Review of a minibinder for a Roseobacteraceae DUF2147 domain-containing protein

The target was a DUF2147 domain-containing protein from Roseobacteraceae.

Target sequence: MIRIVATLALSLATTAVPAAAQDLLGGYFAFIGTADMHNSKGVRLTNFCGILQQDRANVHKFRIRQEYDEGDPWFTTLAARQKIAADCRIGAGSEYIRNAVLRGEERYVRVQVYGWGGVPEFVVVHEGAG

Starting binder: SLLEEARKKNKKAQEDFAKAFEKYVKSGMKDEKLGEDAKNPLKAWVAVIVAAGKALAEDTFDFMKEIKKKFGDDAFADFMAEFNKEMRKAQ

Every structure described here, and every gain, loss or tie, was estimated by computation rather than measured.

The first variant, A55→E in the binder's third helix, was predicted to be harmless. Neither alanine nor glutamate made steady contact with the target, which probably explains why the added charge was tolerated. Binder D73 gained a hydrogen bond to target Y68 elsewhere, but with no overall benefit, and the starting design remained the baseline.

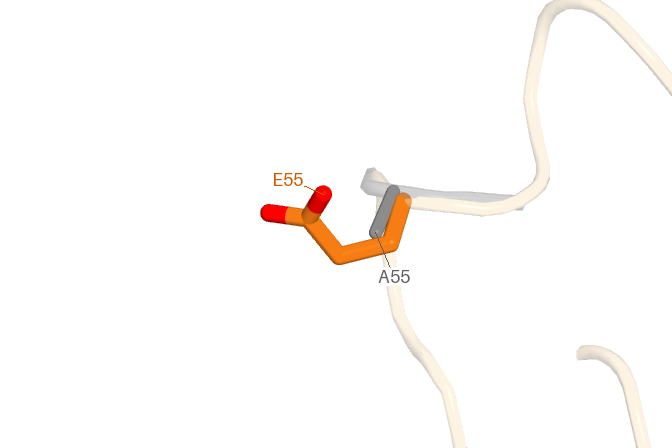
A55→E, with no target residue near enough to draw; close-ups show old side chains in gray, new ones in orange and target residues in blue. Only one of the repeated predictions is pictured each time, with dashes for its possible hydrogen bonds; only those that persist from model to model count as bonds in the text.

A variant combining L56→W, K65→L, M87→Y and R88→H ranked worse and could not be placed confidently on the target. Binder L56 and K65, in the third helix, had made no lasting contacts. In the fourth helix, M87 had packed against target F29 and G130, while R88 had touched F29 and formed a salt bridge with target E70, despite lying near the like-charged R110. A mostly neutral histidine would be a poor replacement in that bridge, but no single swap could be blamed, and all were dropped.

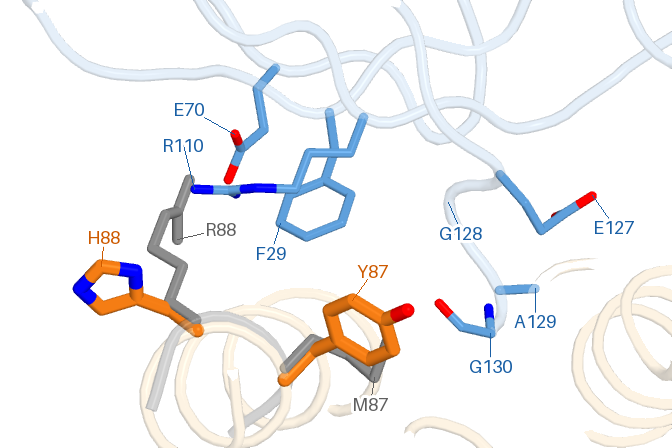
M87→Y and R88→H overlaid on the baseline pose, with target F29, E70, R110 and E127 through G130.

With K65→W alone, predicted binding was weaker, and the model gave no reliable binding position. The binder's lysine had held no steady contact, so the contacts did not explain the result. A charged side chain may simply suit this site better than a hydrophobic one.

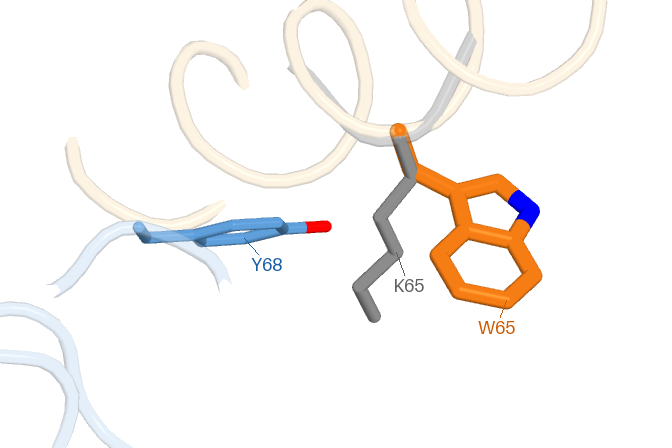
K65→W overlaid on the baseline pose, with target Y68.

Together, E58→D, M64→R, K65→I and F76→Y were inferior by the score and left the binder's placement uncertain. In the baseline, binder M64 had rested on target Y108 and binder F76 on target Y68, while E58 only grazed target R107 and K65 had no stable partner. Arginine and tyrosine would bring a charge and a hydroxyl into hydrophobic contacts, which may have been costly. The variant also replaced K65 again, however, so the cause remained open.

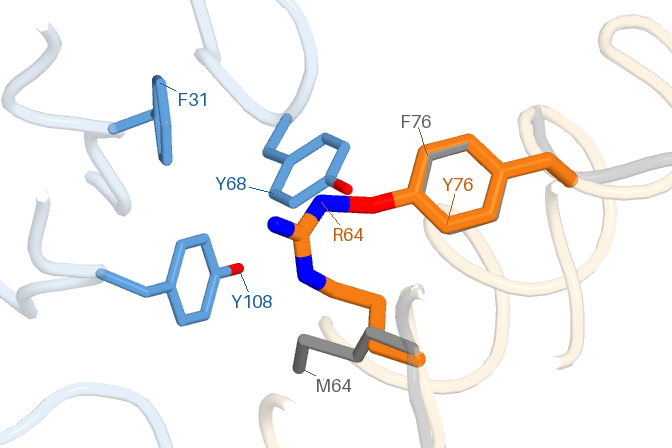
M64→R and F76→Y overlaid on the baseline pose, with target F31, Y68 and Y108.

N84→D, in the fourth helix, was predicted to be harmful, and no convincing complex emerged. The binder's asparagine had packed on target F29 and hydrogen-bonded to target Y108. Aspartate has nearly the same shape, but it lacks the amide's hydrogen-bond donor and would put a negative charge near target E70. Shape alone was apparently not enough here.

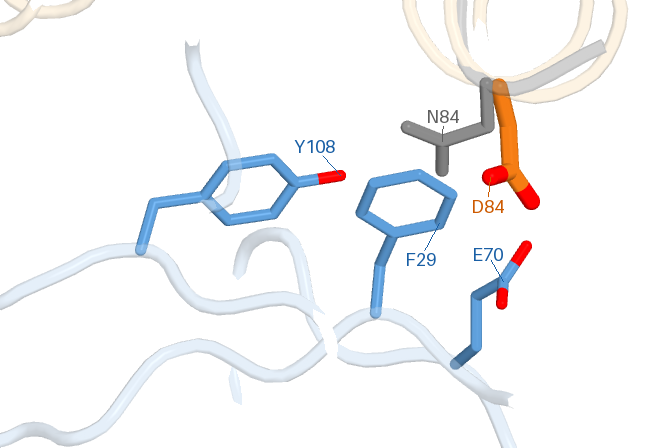
N84→D overlaid on the baseline pose, with target F29, E70 and Y108.

The T60→M variant was predicted to bind more weakly, with little certainty about where it sat. Binder T60, in the third helix, had lain against A129 in the target's terminal loop. Such a small partner allows a close approach to the backbone, and the longer methionine may not have fitted.

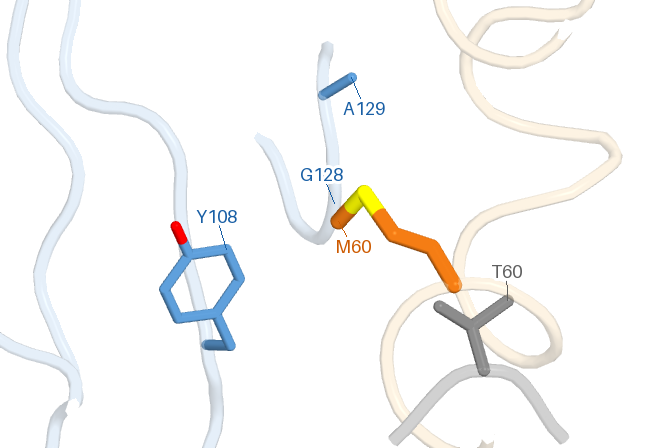
T60→M, with target Y108, G128 and A129.

K54→L, also in the third helix, ranked worse and yielded no dependable pose. The binder's lysine had hydrogen-bonded to the backbone of target A92 and packed along target G93, S94 and E127. Leucine is shorter and has no amino group, so it was probably a poor match for this polar patch. The starting design was still the baseline.

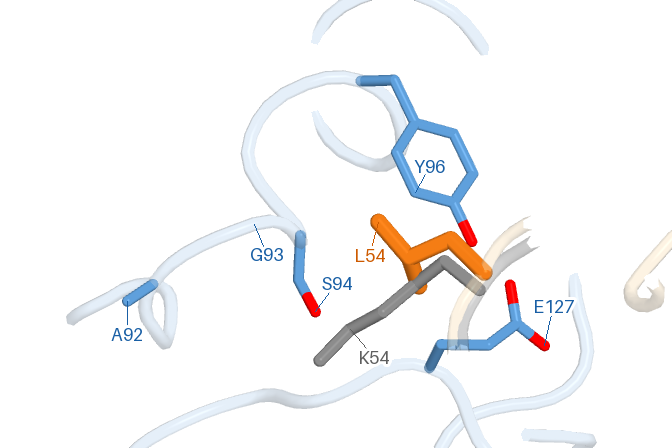
K54→L overlaid on the baseline pose, with target A92, G93, S94, Y96 and E127.

I49→T, in the second helix, was predicted to be helpful. The binder's isoleucine had brushed target A129 and G130, whereas threonine brushed only A129. Elsewhere, binder Q91 gave up its hydrogen bond to target R110 and packed on target F29. A smaller, more polar residue may sit more comfortably beside the end of the target chain, although such light contacts offered little explanation. This variant became the baseline.

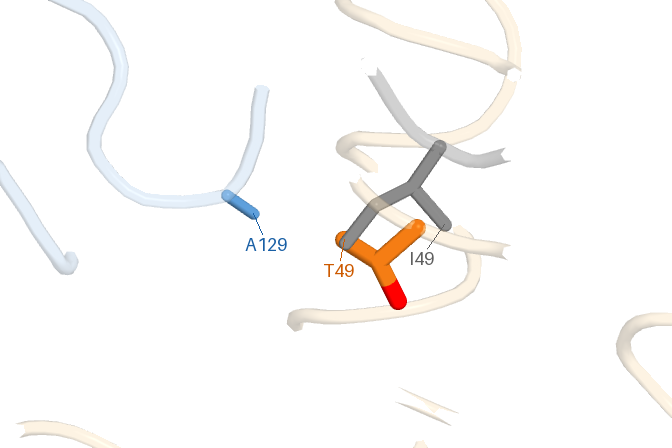
I49→T, with target A129.

Made on that new baseline, N84→S was far inferior by the score, and the binder had no well-defined position. Serine can form hydrogen bonds, but it is probably too short to reproduce both the asparagine's packing on target F29 and its bond to target Y108. As with aspartate, a polar side chain did not suffice, and N84 stayed.

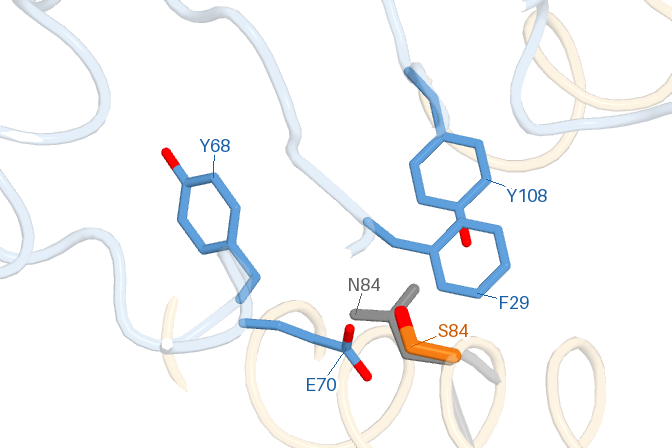
N84→S overlaid on the baseline pose, with target F29, Y68, E70 and Y108.

With F61→N, in the third helix, predicted binding was much stronger. The binder's phenylalanine had packed against target F31, E106, R107 and Y108. Asparagine kept the R107 contact and added hydrogen bonds to the target's Y108 backbone and to its E127. Binder M64 now reached target F31 and binder A77 met target Y68, while binder M87 lost contact with target A129.

The gain likely came from satisfying polar groups that a phenyl ring could only cover, with M64 taking over the hydrophobic contact at F31. The swap joined T49 in the baseline.

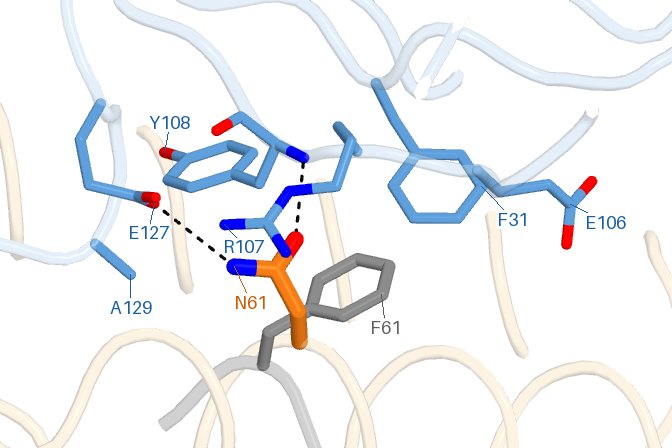
F61→N, with target F31, E106, R107, Y108, E127 and A129.

The combination of E36→K, A52→G, A77→S and M80→L was superior by the score. Binder positions 36 and 52, in the second helix, had no steady target contact before or after. In the fourth helix, S77 lay against target Y68 as alanine had, and L80 kept the methionine's contact with target Y108 but not with Y68. Binder N84 and R88 picked up packing on target F29, and binder K54 on target G93. Meanwhile, binder N84 lost a hydrogen bond to the target's Y68 backbone, and binder Q91 left F29.

The fourth helix may have settled more favorably against the target's aromatic residues, but no swap was tested alone to confirm a cause. All four were carried into the baseline.

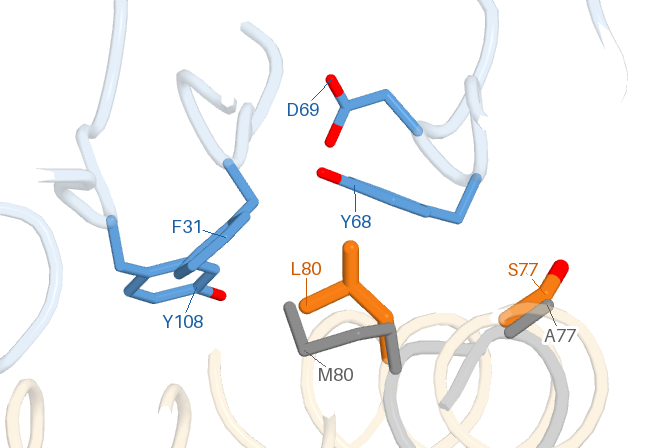
M80→L and A77→S, with target F31, Y68, D69 and Y108.

F76→W left the ranking about where it was. Binder F76 by then packed on target F31, and tryptophan did the same. Binder M87 gained a contact with target Y108 and binder Q91 returned to target F29, without a net advantage. The site seemed to have room for a larger aromatic ring but no need for it, so phenylalanine was kept.

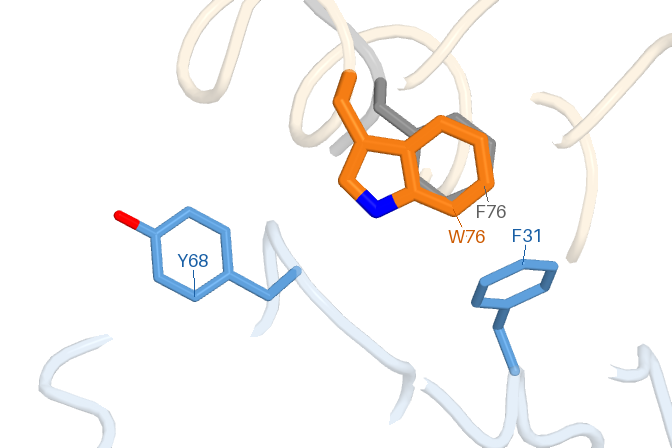
F76→W, with target F31 and Y68.

N61→D was predicted to be very harmful, leaving no trustworthy model of the complex. The binder's asparagine had packed on target R107 and hydrogen-bonded to target E127 and the Y108 backbone. Aspartate cannot normally donate a hydrogen bond, and its charge would repel E127. Read alongside F61→N, this suggested that the site called for a neutral donor, rather than just a smaller or more polar residue.

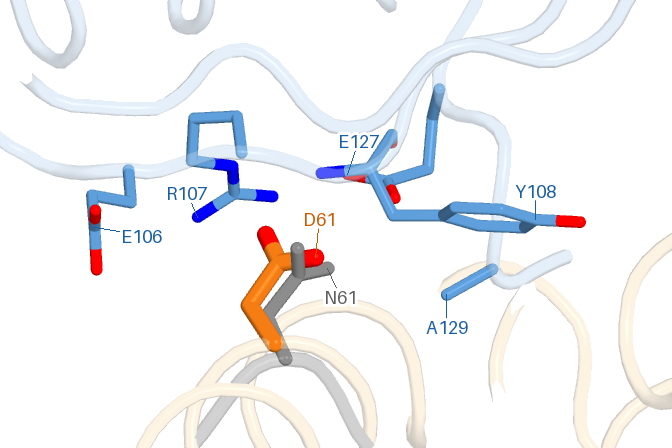
N61→D overlaid on the baseline pose, with target E106, R107, Y108, E127 and A129.

A variant carrying A57→N, D73→S, F83→I and R88→D ranked far worse, and its docking was unresolved. Binder A57, in the third helix, had sat against target E127 and A129. In the fourth helix, D73 had touched target Q66, F83 had packed on target Y108, and R88 had contacted target F29 and paired with E70. Aspartate at 88 would turn that attraction into repulsion, and asparagine at 57 might crowd a close contact. Either was plausible, but the effects could not be separated.

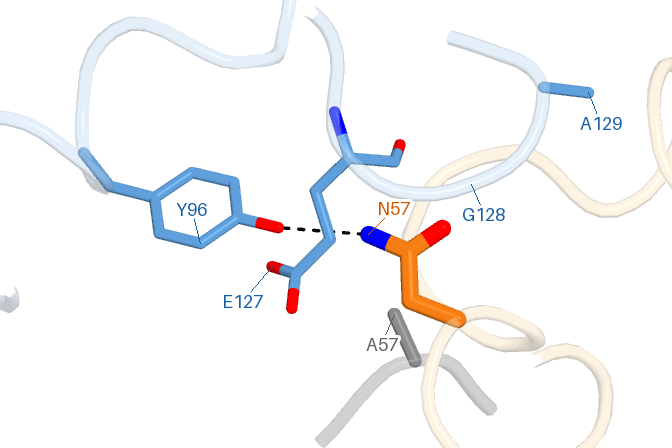
A57→N, with target Y96, E127, G128 and A129.

A57→F on its own was predicted to bind much more weakly. The ring kept the alanine's contacts with target E127 and A129 and also reached target Y108 and G128. Around it, however, binder T49 and T60 lost target A129, binder K54 lost target G93, and binder E58 came close to the like-charged target E127. The bulky side chain appeared to wedge the surfaces apart, gaining contacts at its neighbors' expense.

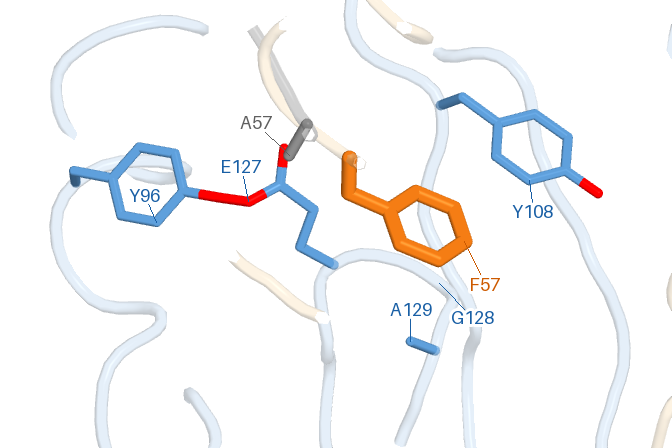
A57→F, with target Y96, Y108, E127, G128 and A129.

For N84→M, predicted binding was far weaker, and the pose was in doubt. In this baseline, binder N84 packed on target F29 and E70 and hydrogen-bonded to target Y108. Methionine could offer packing, but it has no comparable hydrogen-bonding group, which probably mattered beside a tyrosine and a carboxylate.

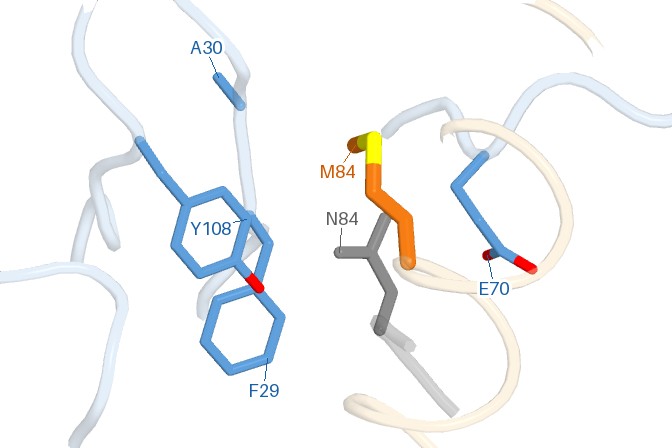
N84→M, with target F29, A30, E70 and Y108.

N84→L also ranked far worse, again without a credible placement. Leucine is close to asparagine in size and branching but cannot hydrogen-bond to target Y108. Taken with aspartate, serine and methionine, it suggested that this binder position needed the amide's reach, neutrality and hydrogen bonding together.

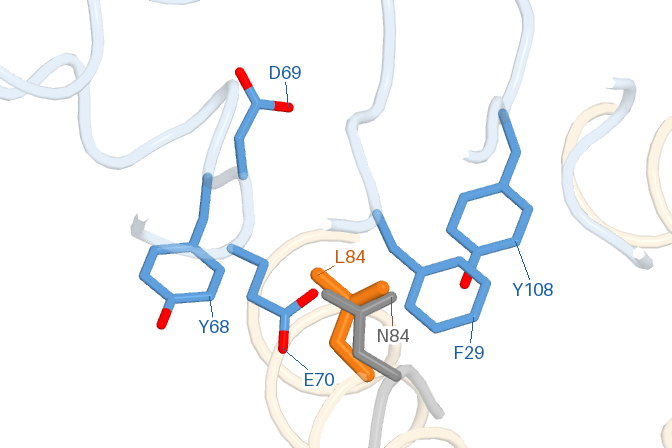
N84→L overlaid on the baseline pose, with target F29, Y68, D69, E70 and Y108.

The best design overall was therefore the baseline carrying E36→K, I49→T, A52→G, F61→N, A77→S and M80→L. It ranked far better than the starting binder, and its interface was predicted with confidence.

Final binder: SLLEEARKKNKKAQEDFAKAFEKYVKSGMKDEKLGKDAKNPLKAWVAVTVAGGKALAEDTNDFMKEIKKKFGDDAFSDFLAEFNKEMRKAQ

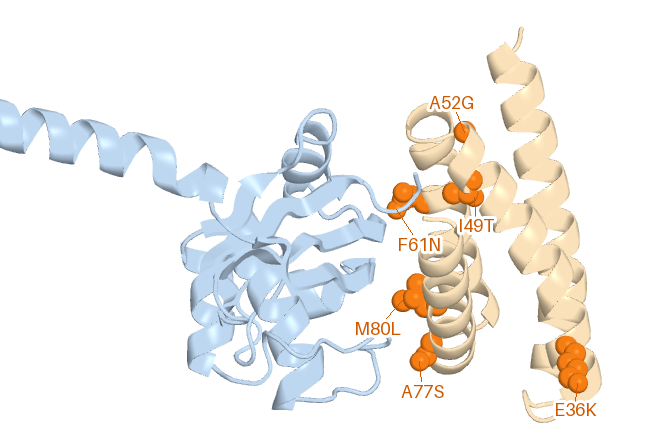
The final complex, with the target in pale blue, the binder in pale orange and side chains that differ from the start as orange spheres.

Against this target, the predictions favored a binder whose third and fourth helices combined hydrophobic packing with well-placed neutral amides. The clearest preferences were for asparagine at binder position 61, bonding to target E127 and the Y108 backbone, and at 84, bonding to target Y108 beside F29 and E70. Around them, binder M64, F76, L80, F83 and M87 covered the target's aromatic F29, F31 and Y108, with tryptophan an equal alternative at 76. Near target E127 and A129, compact side chains were preferred, namely the binder's T49, A57 and T60.

Charged residues completed the modelled interface. Lysine was favored at binder 54, beside target G93 and E127, and at binder 65, which finally packed on target E106. Binder E58, K68, D74 and R88 formed salt bridges with target R107, E106, R65 and E70 respectively, though none was tested alone. The predictions argued against bulk at binder 57 or 60, hydrophobic replacements at 54 or 65, aspartate or a return to phenylalanine at 61, and giving up the amide at 84.